Changing a minibinder against Vogesella peptide deformylase

The target was peptide deformylase from Vogesella, with this sequence: MPVRPIVSLADPCLRQPARPVGDIAAVLPLLADLADTLYASRNAVGLSAPQLGISLAVTVLDVSDNRDAPLVLINPQLLDSSGYDVNTEGCLSLPGVRGKVGRANRITLRAQGADGSWQQIKAADFLAVAIQHELDHLAGRVFIDHLPRWRQRWLYWRHPQWLRPR

The starting design was a 76-residue minibinder: MKKIKLIKVVRTKNGIFSILRDKKDKVSFAVYLNFKTKKYRFFARSYYSLEFLADKEDRKEVLKIVLKEYEKELKK

All structures and outcomes here are computed rather than measured, and each change in binding reflects how a structure prediction model judged that mutant's interface.

The first mutant combined F43I and R45Y. In the binder's fourth strand, F43 lay against target L31, A35, P70 and V72. R45, in the loop just beyond, touched target G113, formed a salt bridge with D115 and hydrogen-bonded to S117 and Q119. Computed binding dropped sharply, and the starting design remained the parent. The model could not place the mutant reliably, so there were no new contacts to inspect. Isoleucine may have filled the hydrophobic patch less well than a flat ring, or tyrosine may have been too bulky for the polar site.

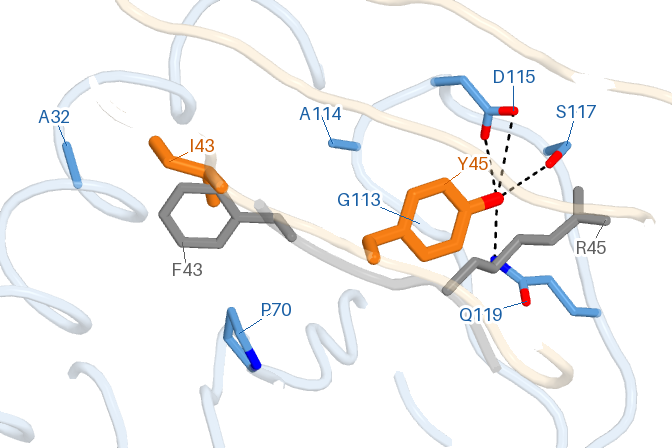
R45Y and F43I near target P70, D115, S117 and Q119, with old side chains in gray, new ones in orange and target residues in blue. Here and below, any dashes link polar atoms that lie close in one sampled model; the description keeps to bonds found in a majority of the models.

Next came K26V, A30L and A44Q. In the binder's third strand, K26 grazed target Q119 and A30 grazed A114, while A44 in the fourth strand made backbone hydrogen bonds to target P70 and V72. Computed binding went down and the parent was kept. No dependable complex emerged. Both alanines sat near the target, so larger side chains could have crowded the interface, although the three changes could not be separated.

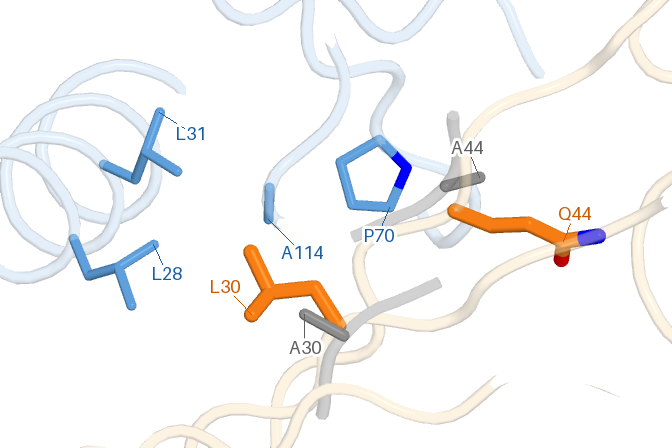
A44Q and A30L with target L28, L31, P70 and A114.

F17H was then paired with R41A. F17, in the binder's second strand, rested on target L28. R41, in the fourth, lay along A35 and Y39 of a target helix and made a salt bridge with D36. This mutant lost a great deal of computed binding and was set aside. Its position on the target was uncertain, but alanine can supply neither the reach nor the charge of arginine, and histidine is a more polar partner for leucine. Either could have contributed.

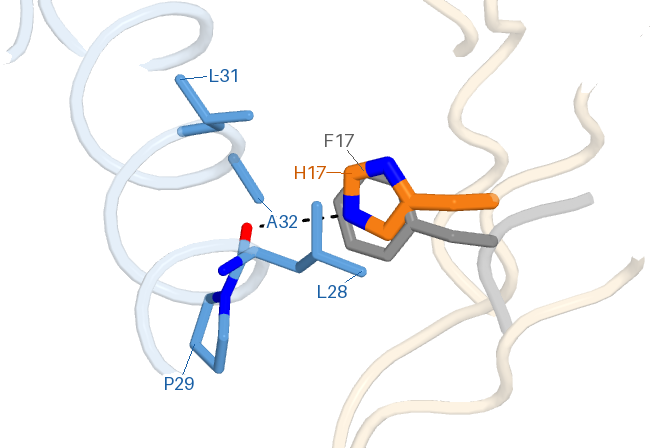
F17H beside target L28, P29, L31 and A32.

I19T changed a second-strand residue that leaned against target D115. Computed binding held about level, so the parent stayed. Threonine touched the same aspartate, while binder F17 picked up target L31 and binder S46 lost its hydrogen bond to Q119. A smaller, more polar side chain seemed acceptable here, perhaps because the neighboring target loop was itself partly polar.

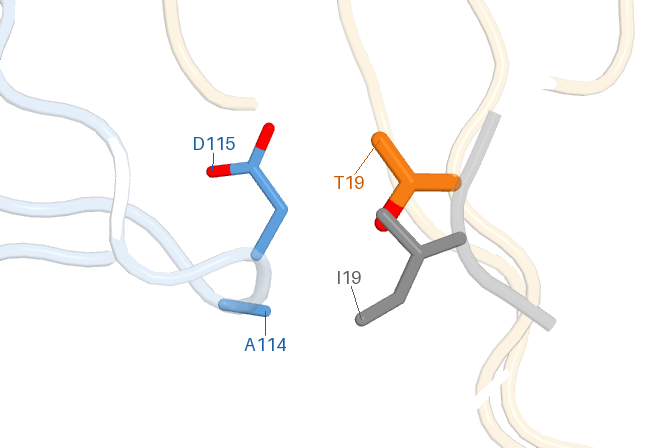
I19T next to target A114 and D115.

The next mutant carried R21K and Y32V. Binder R21, in the second strand, formed a salt bridge with target D115, and Y32, in the third, covered target A32. There was a fall in computed binding, and neither change was kept. The model settled on no clear arrangement of the chains. Lysine preserves the charge but has less reach and fewer hydrogen-bond donors than arginine, and valine covers far less surface than tyrosine, so both were plausible causes.

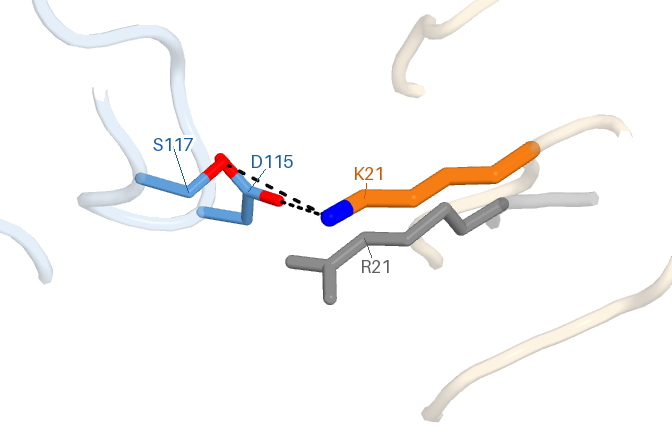
R21K with target D115 and S117.

T37F, R41L and R45L were tested together. T37, in a binder loop, only brushed target M1, whereas R41 and R45 held salt bridges to target D36 and D115. Computed binding declined, leaving the parent in place. Again the docking was too uncertain to read. Leucines would have faced acidic groups with no way to hydrogen-bond to them, which may have been part of the cost.

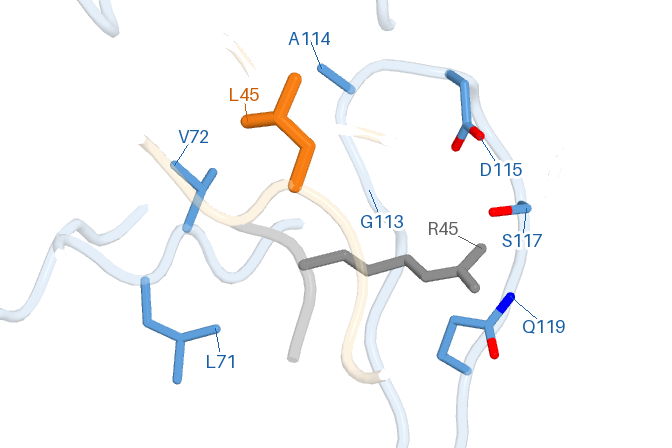
R45L among target G113, A114, D115, S117 and Q119.

F17I, I19E and R41Q then altered the binder residues touching target L28, D115 and D36, respectively. Computed binding went far down, and the mutant was discarded. It had no trustworthy placement, and each change offered a possible explanation: the ring beside L28 was gone, a negative charge had been put near D115, and glutamine could not form a salt bridge with D36.

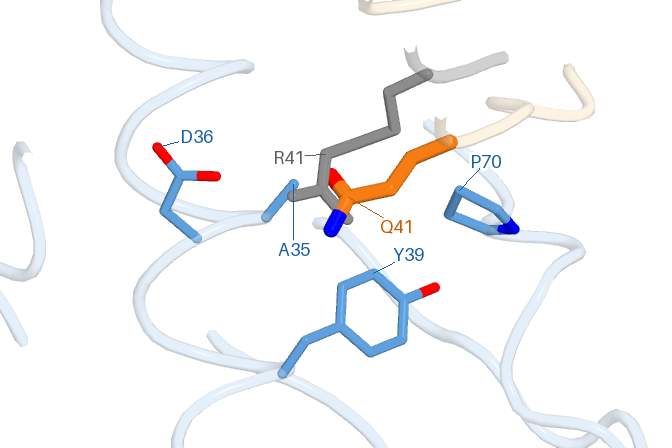
R41Q near target A35, D36, Y39 and P70.

R45Q was made alone, replacing the loop arginine that engaged target G113, D115, S117 and Q119. Computed binding went up, and this mutant became the parent. Q45 fitted against G113 and A114 and hydrogen-bonded to the A114 backbone. Elsewhere, binder R21 gained a hydrogen bond to target S117 and binder A44 met L71. Binder L53 took over from L50 against A69, and the bond from binder S46 to Q119 disappeared. The salt bridge from position 45 was therefore dispensable. A shorter, neutral amide probably fitted closer to the target loop while still offering hydrogen bonds, and R21 remained to pair with D115.

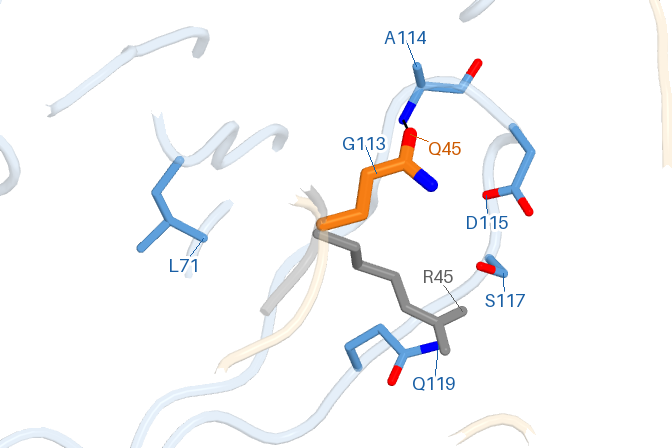
R45Q with target G113, A114, D115, S117 and Q119.

On this parent, R41Y and F43W changed the fourth-strand residues that met target D36 and the hydrophobic patch around L31 and V72. A large drop in computed binding followed, and both were rejected. Y41 lay against target A32, A35 and D36, but had a hydrogen bond in place of the salt bridge and no longer reached Y39. W43 kept L31, P70 and V72 while trading A35 for A32, and binder L53 left A69. The lost charge pair or the larger ring may have been responsible, even though both new side chains found partners.

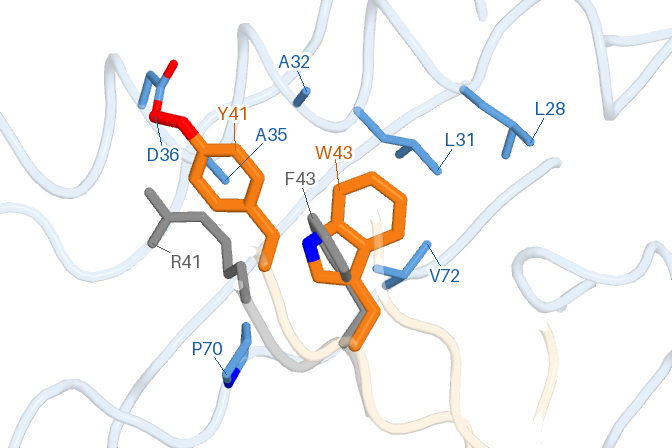
F43W and R41Y against target L31, A32, A35, D36, P70 and V72.

N14R and Y47L involved two residues at the margins. N14, in a binder loop, skimmed target M1, and Y47, in the first helix, now made only glancing contact with target K122. Computed binding rose, and both changes were carried forward. R14 formed a salt bridge with target D33 and a hydrogen bond to the backbone of P29, while L47 settled against I121. Arginine beside an acid and leucine beside a hydrophobic side chain were both reasonable matches, and the gain could have come from either.

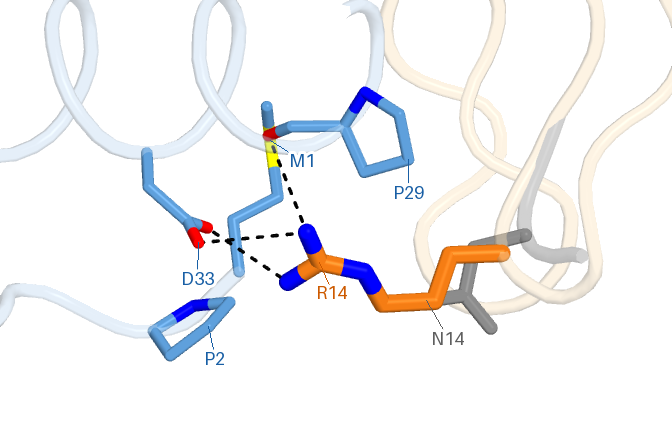
N14R with target M1, P2, P29 and D33.

L47M followed, changing the leucine that rested on target I121. It made little difference to computed binding, and leucine was retained. Methionine kept I121 and also reached L127. The site seemed to accept either aliphatic side chain, with the extra reach perhaps offset by the cost of ordering a more flexible one.

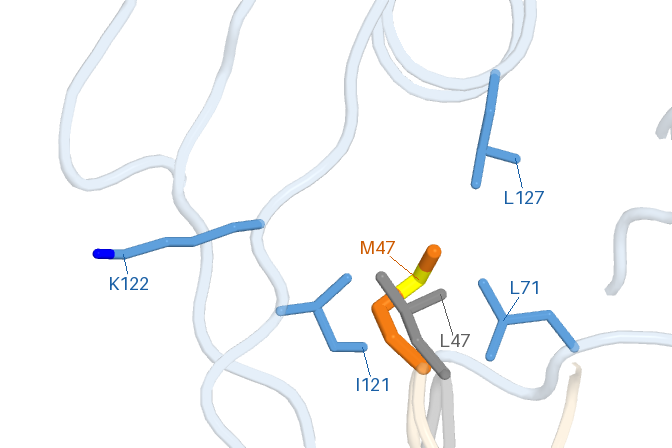
L47M near target L71, I121, K122 and L127.

Another mutant joined V10R, F42P and L50I. Binder V10, in the first strand, sat against target L28. F42, in the fourth strand, lightly touched D68, A69 and P70, and L50, in the first helix, grazed A69. Computed binding fell steeply, so the parent was unchanged. R10 lay along target A25 and L28, P42 stayed at the fringe, and I50 met L71. Binder F43 also reached V60, and Q45 bonded to D115. These contacts did not explain the loss. Proline may have strained the strand that paired with the target, or the charge at position 10 may have been unwelcome beside L28.

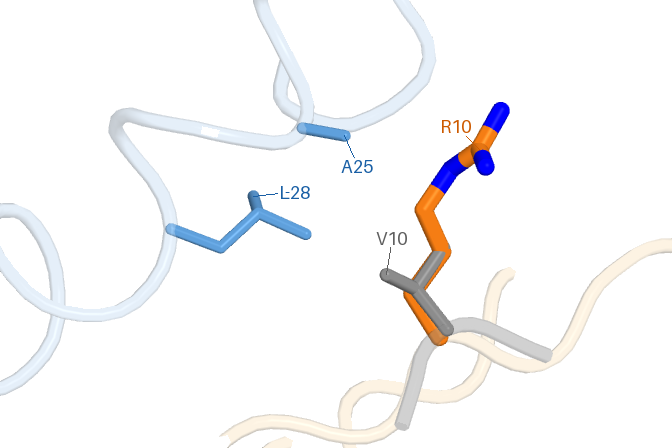
V10R beside target A25 and L28.

F17E and R59Y replaced the ring on target L28 and the arginine in the binder's second helix that formed a salt bridge with target D68. Computed binding was much lower, and the pair was dropped. The model gave no reliable binding mode. A carboxylate is a poor neighbor for leucine and tyrosine cannot preserve the charge pair, so the damage could have arisen at either site.

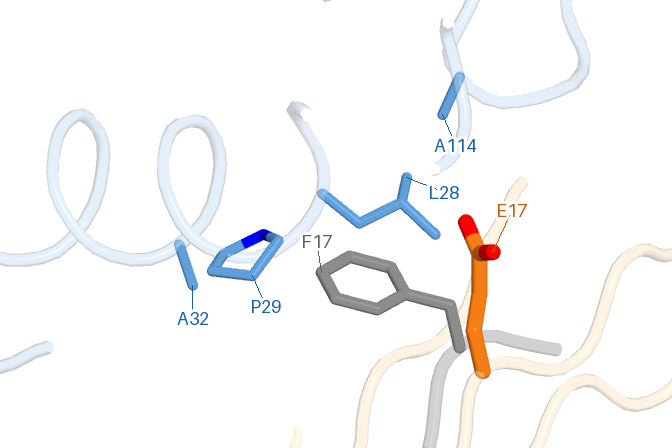
F17E with target L28, P29, A32 and A114.

F17Y changed the same contact with target L28 on its own. Computed binding was essentially unchanged, and the parent kept phenylalanine. Tyrosine stayed against L28 and added a hydrogen bond to its backbone, and binder T12 also came into contact with L28. Keeping the six-membered ring probably preserved what mattered, while the new hydrogen bond may only have repaid the cost of taking the hydroxyl out of water.

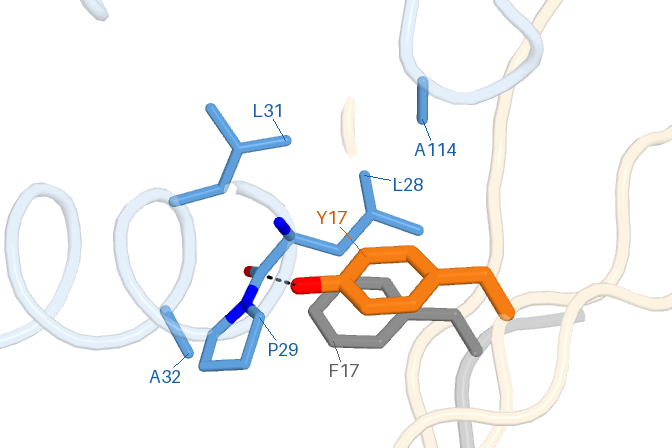
F17Y with target L28, P29, L31, A32 and A114.

R21L was combined with A44P. Binder R21 engaged target D115 and S117, while A44 touched L71 and made backbone hydrogen bonds to P70 and V72. The result was a heavy loss of computed binding, and the parent stood. L21 made no lasting contact with the target. P44 kept the bond to V72 but merely rested against P70, as expected of a residue with no backbone NH to donate. Binder S28 gained a hydrogen bond to D115, but R14 lost its bond to P29, I19 left A114 and F43 left P70. Weakened strand pairing and the missing salt bridge were both likely contributors.

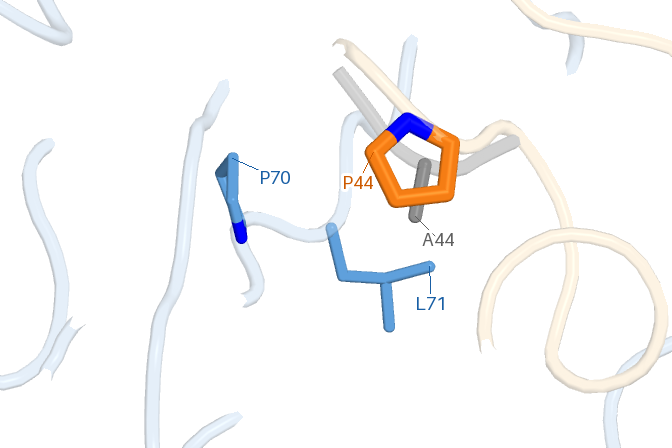
A44P against target P70 and L71.

I19L, D58N and L67Y came next. Binder I19 lay against target A114 and D115, whereas D58 and L67, in the second helix, had no persistent target contacts. Computed binding increased, making this the new parent. L19 touched the same residues as before, and N58 and Y67 stayed clear of the target. Binder Q45 gained hydrogen bonds to D115, including its backbone, and S28 bonded to D115 too, while R21 lost S117 and A44 lost L71. Leucine may have let the target loop seat differently, or removing a negative charge next to R59 may have helped near target D68, but no single change could be credited.

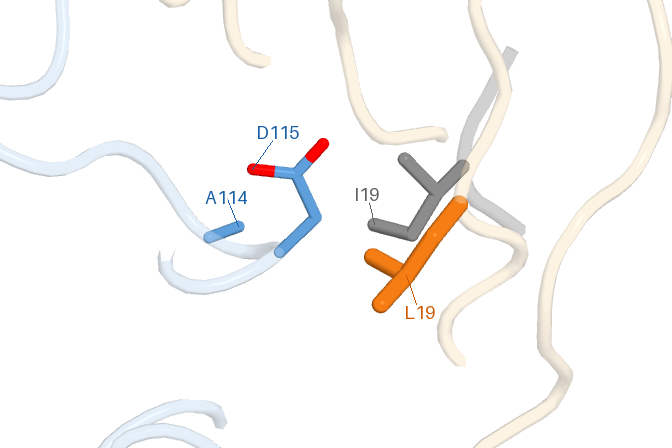
I19L next to target A114 and D115.

D25V and Y40P changed a binder loop residue that brushed target Q119 and a fourth-strand residue with no regular target partner. Up went computed binding, and both changes entered the parent. Neither new side chain held a contact with the target. Binder Q45 gained a hydrogen bond to S117 while giving up its close fit against A114 and its bond to the D115 backbone, and S28 let go of D115. The contacts offered no clear explanation, so the effect may have come indirectly through the binder's shape or charge.

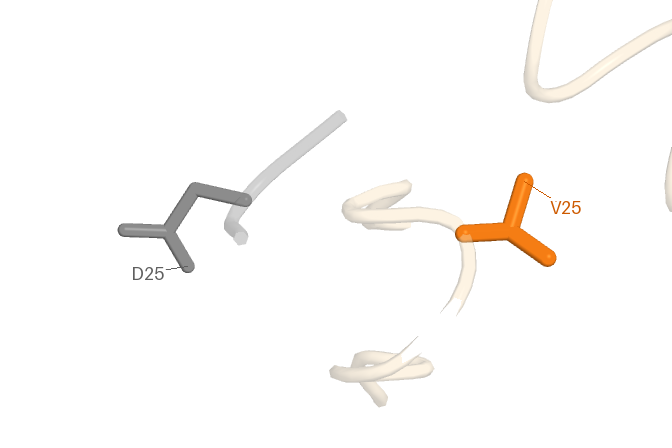
D25V, with the old binder laid onto the new pose and no target residue close enough to be drawn.

K23E, L50I and Y70F were then made together. Binder K23, in a loop, and Y70, in the second helix, were not engaged with the target, and L50 only skimmed A69 and L71. Computed binding stayed about where it was, and the parent was retained. I50 rested against L71, while E23 and F70 remained outside the interface. This tolerance suggested that L50I was not the main problem when it accompanied V10R and F42P, although the parent had changed since then.

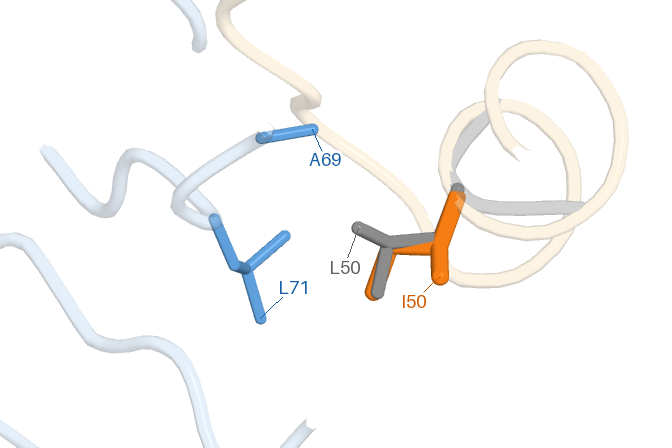
L50I with target A69 and L71.

The best design carried N14R, I19L, D25V, Y40P, R45Q, Y47L, D58N and L67Y. Its computed binding was far above that of the starting design, and the model placed it on the target with confidence. Its sequence was: MKKIKLIKVVRTKRGIFSLLRDKKVKVSFAVYLNFKTKKPRFFAQSLYSLEFLADKENRKEVLKIVYKEYEKELKK

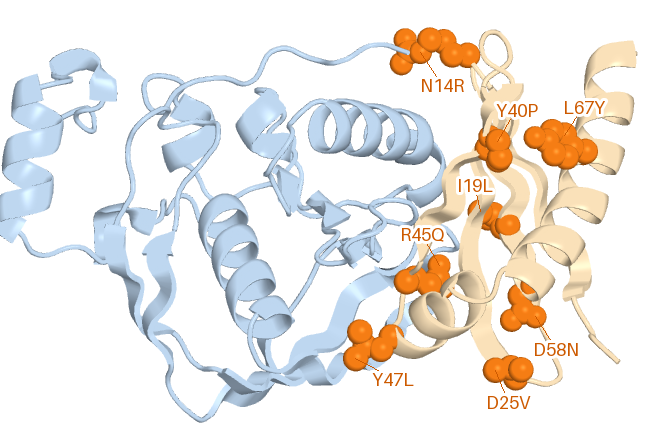
The final complex, with the target in pale blue, the binder in pale orange and the side chains that differ from the start as orange spheres.

For this target, the predictions favored a binder strand whose backbone at A44 paired with target P70 and V72, with F43 filling the adjoining patch by L31 and A35. They favored nonpolar cover along the target helix, from binder V10, F17 and Y32 over L28 and A32, with tyrosine also acceptable at 17. Binder arginines at 41 and 59 matched target D36 and D68. R14 and R21 were retained as well, but their salt bridges did not persist in the final model, where R14 rested on target P2.

The clearest single preference was for glutamine over arginine at binder position 45, where it ended up hydrogen-bonded to target A114, D115 and S117. Beside it, the predictions accommodated a medium-sized uncharged side chain at 19 and leucine or methionine at 47, against target I121. They argued against proline at 42 or 44, a different side chain at 43, charge next to target L28, and removal of the arginines at 21, 41 and 59. Those warnings all came from mutants with several changes, so they applied more firmly to the combinations than to any one residue.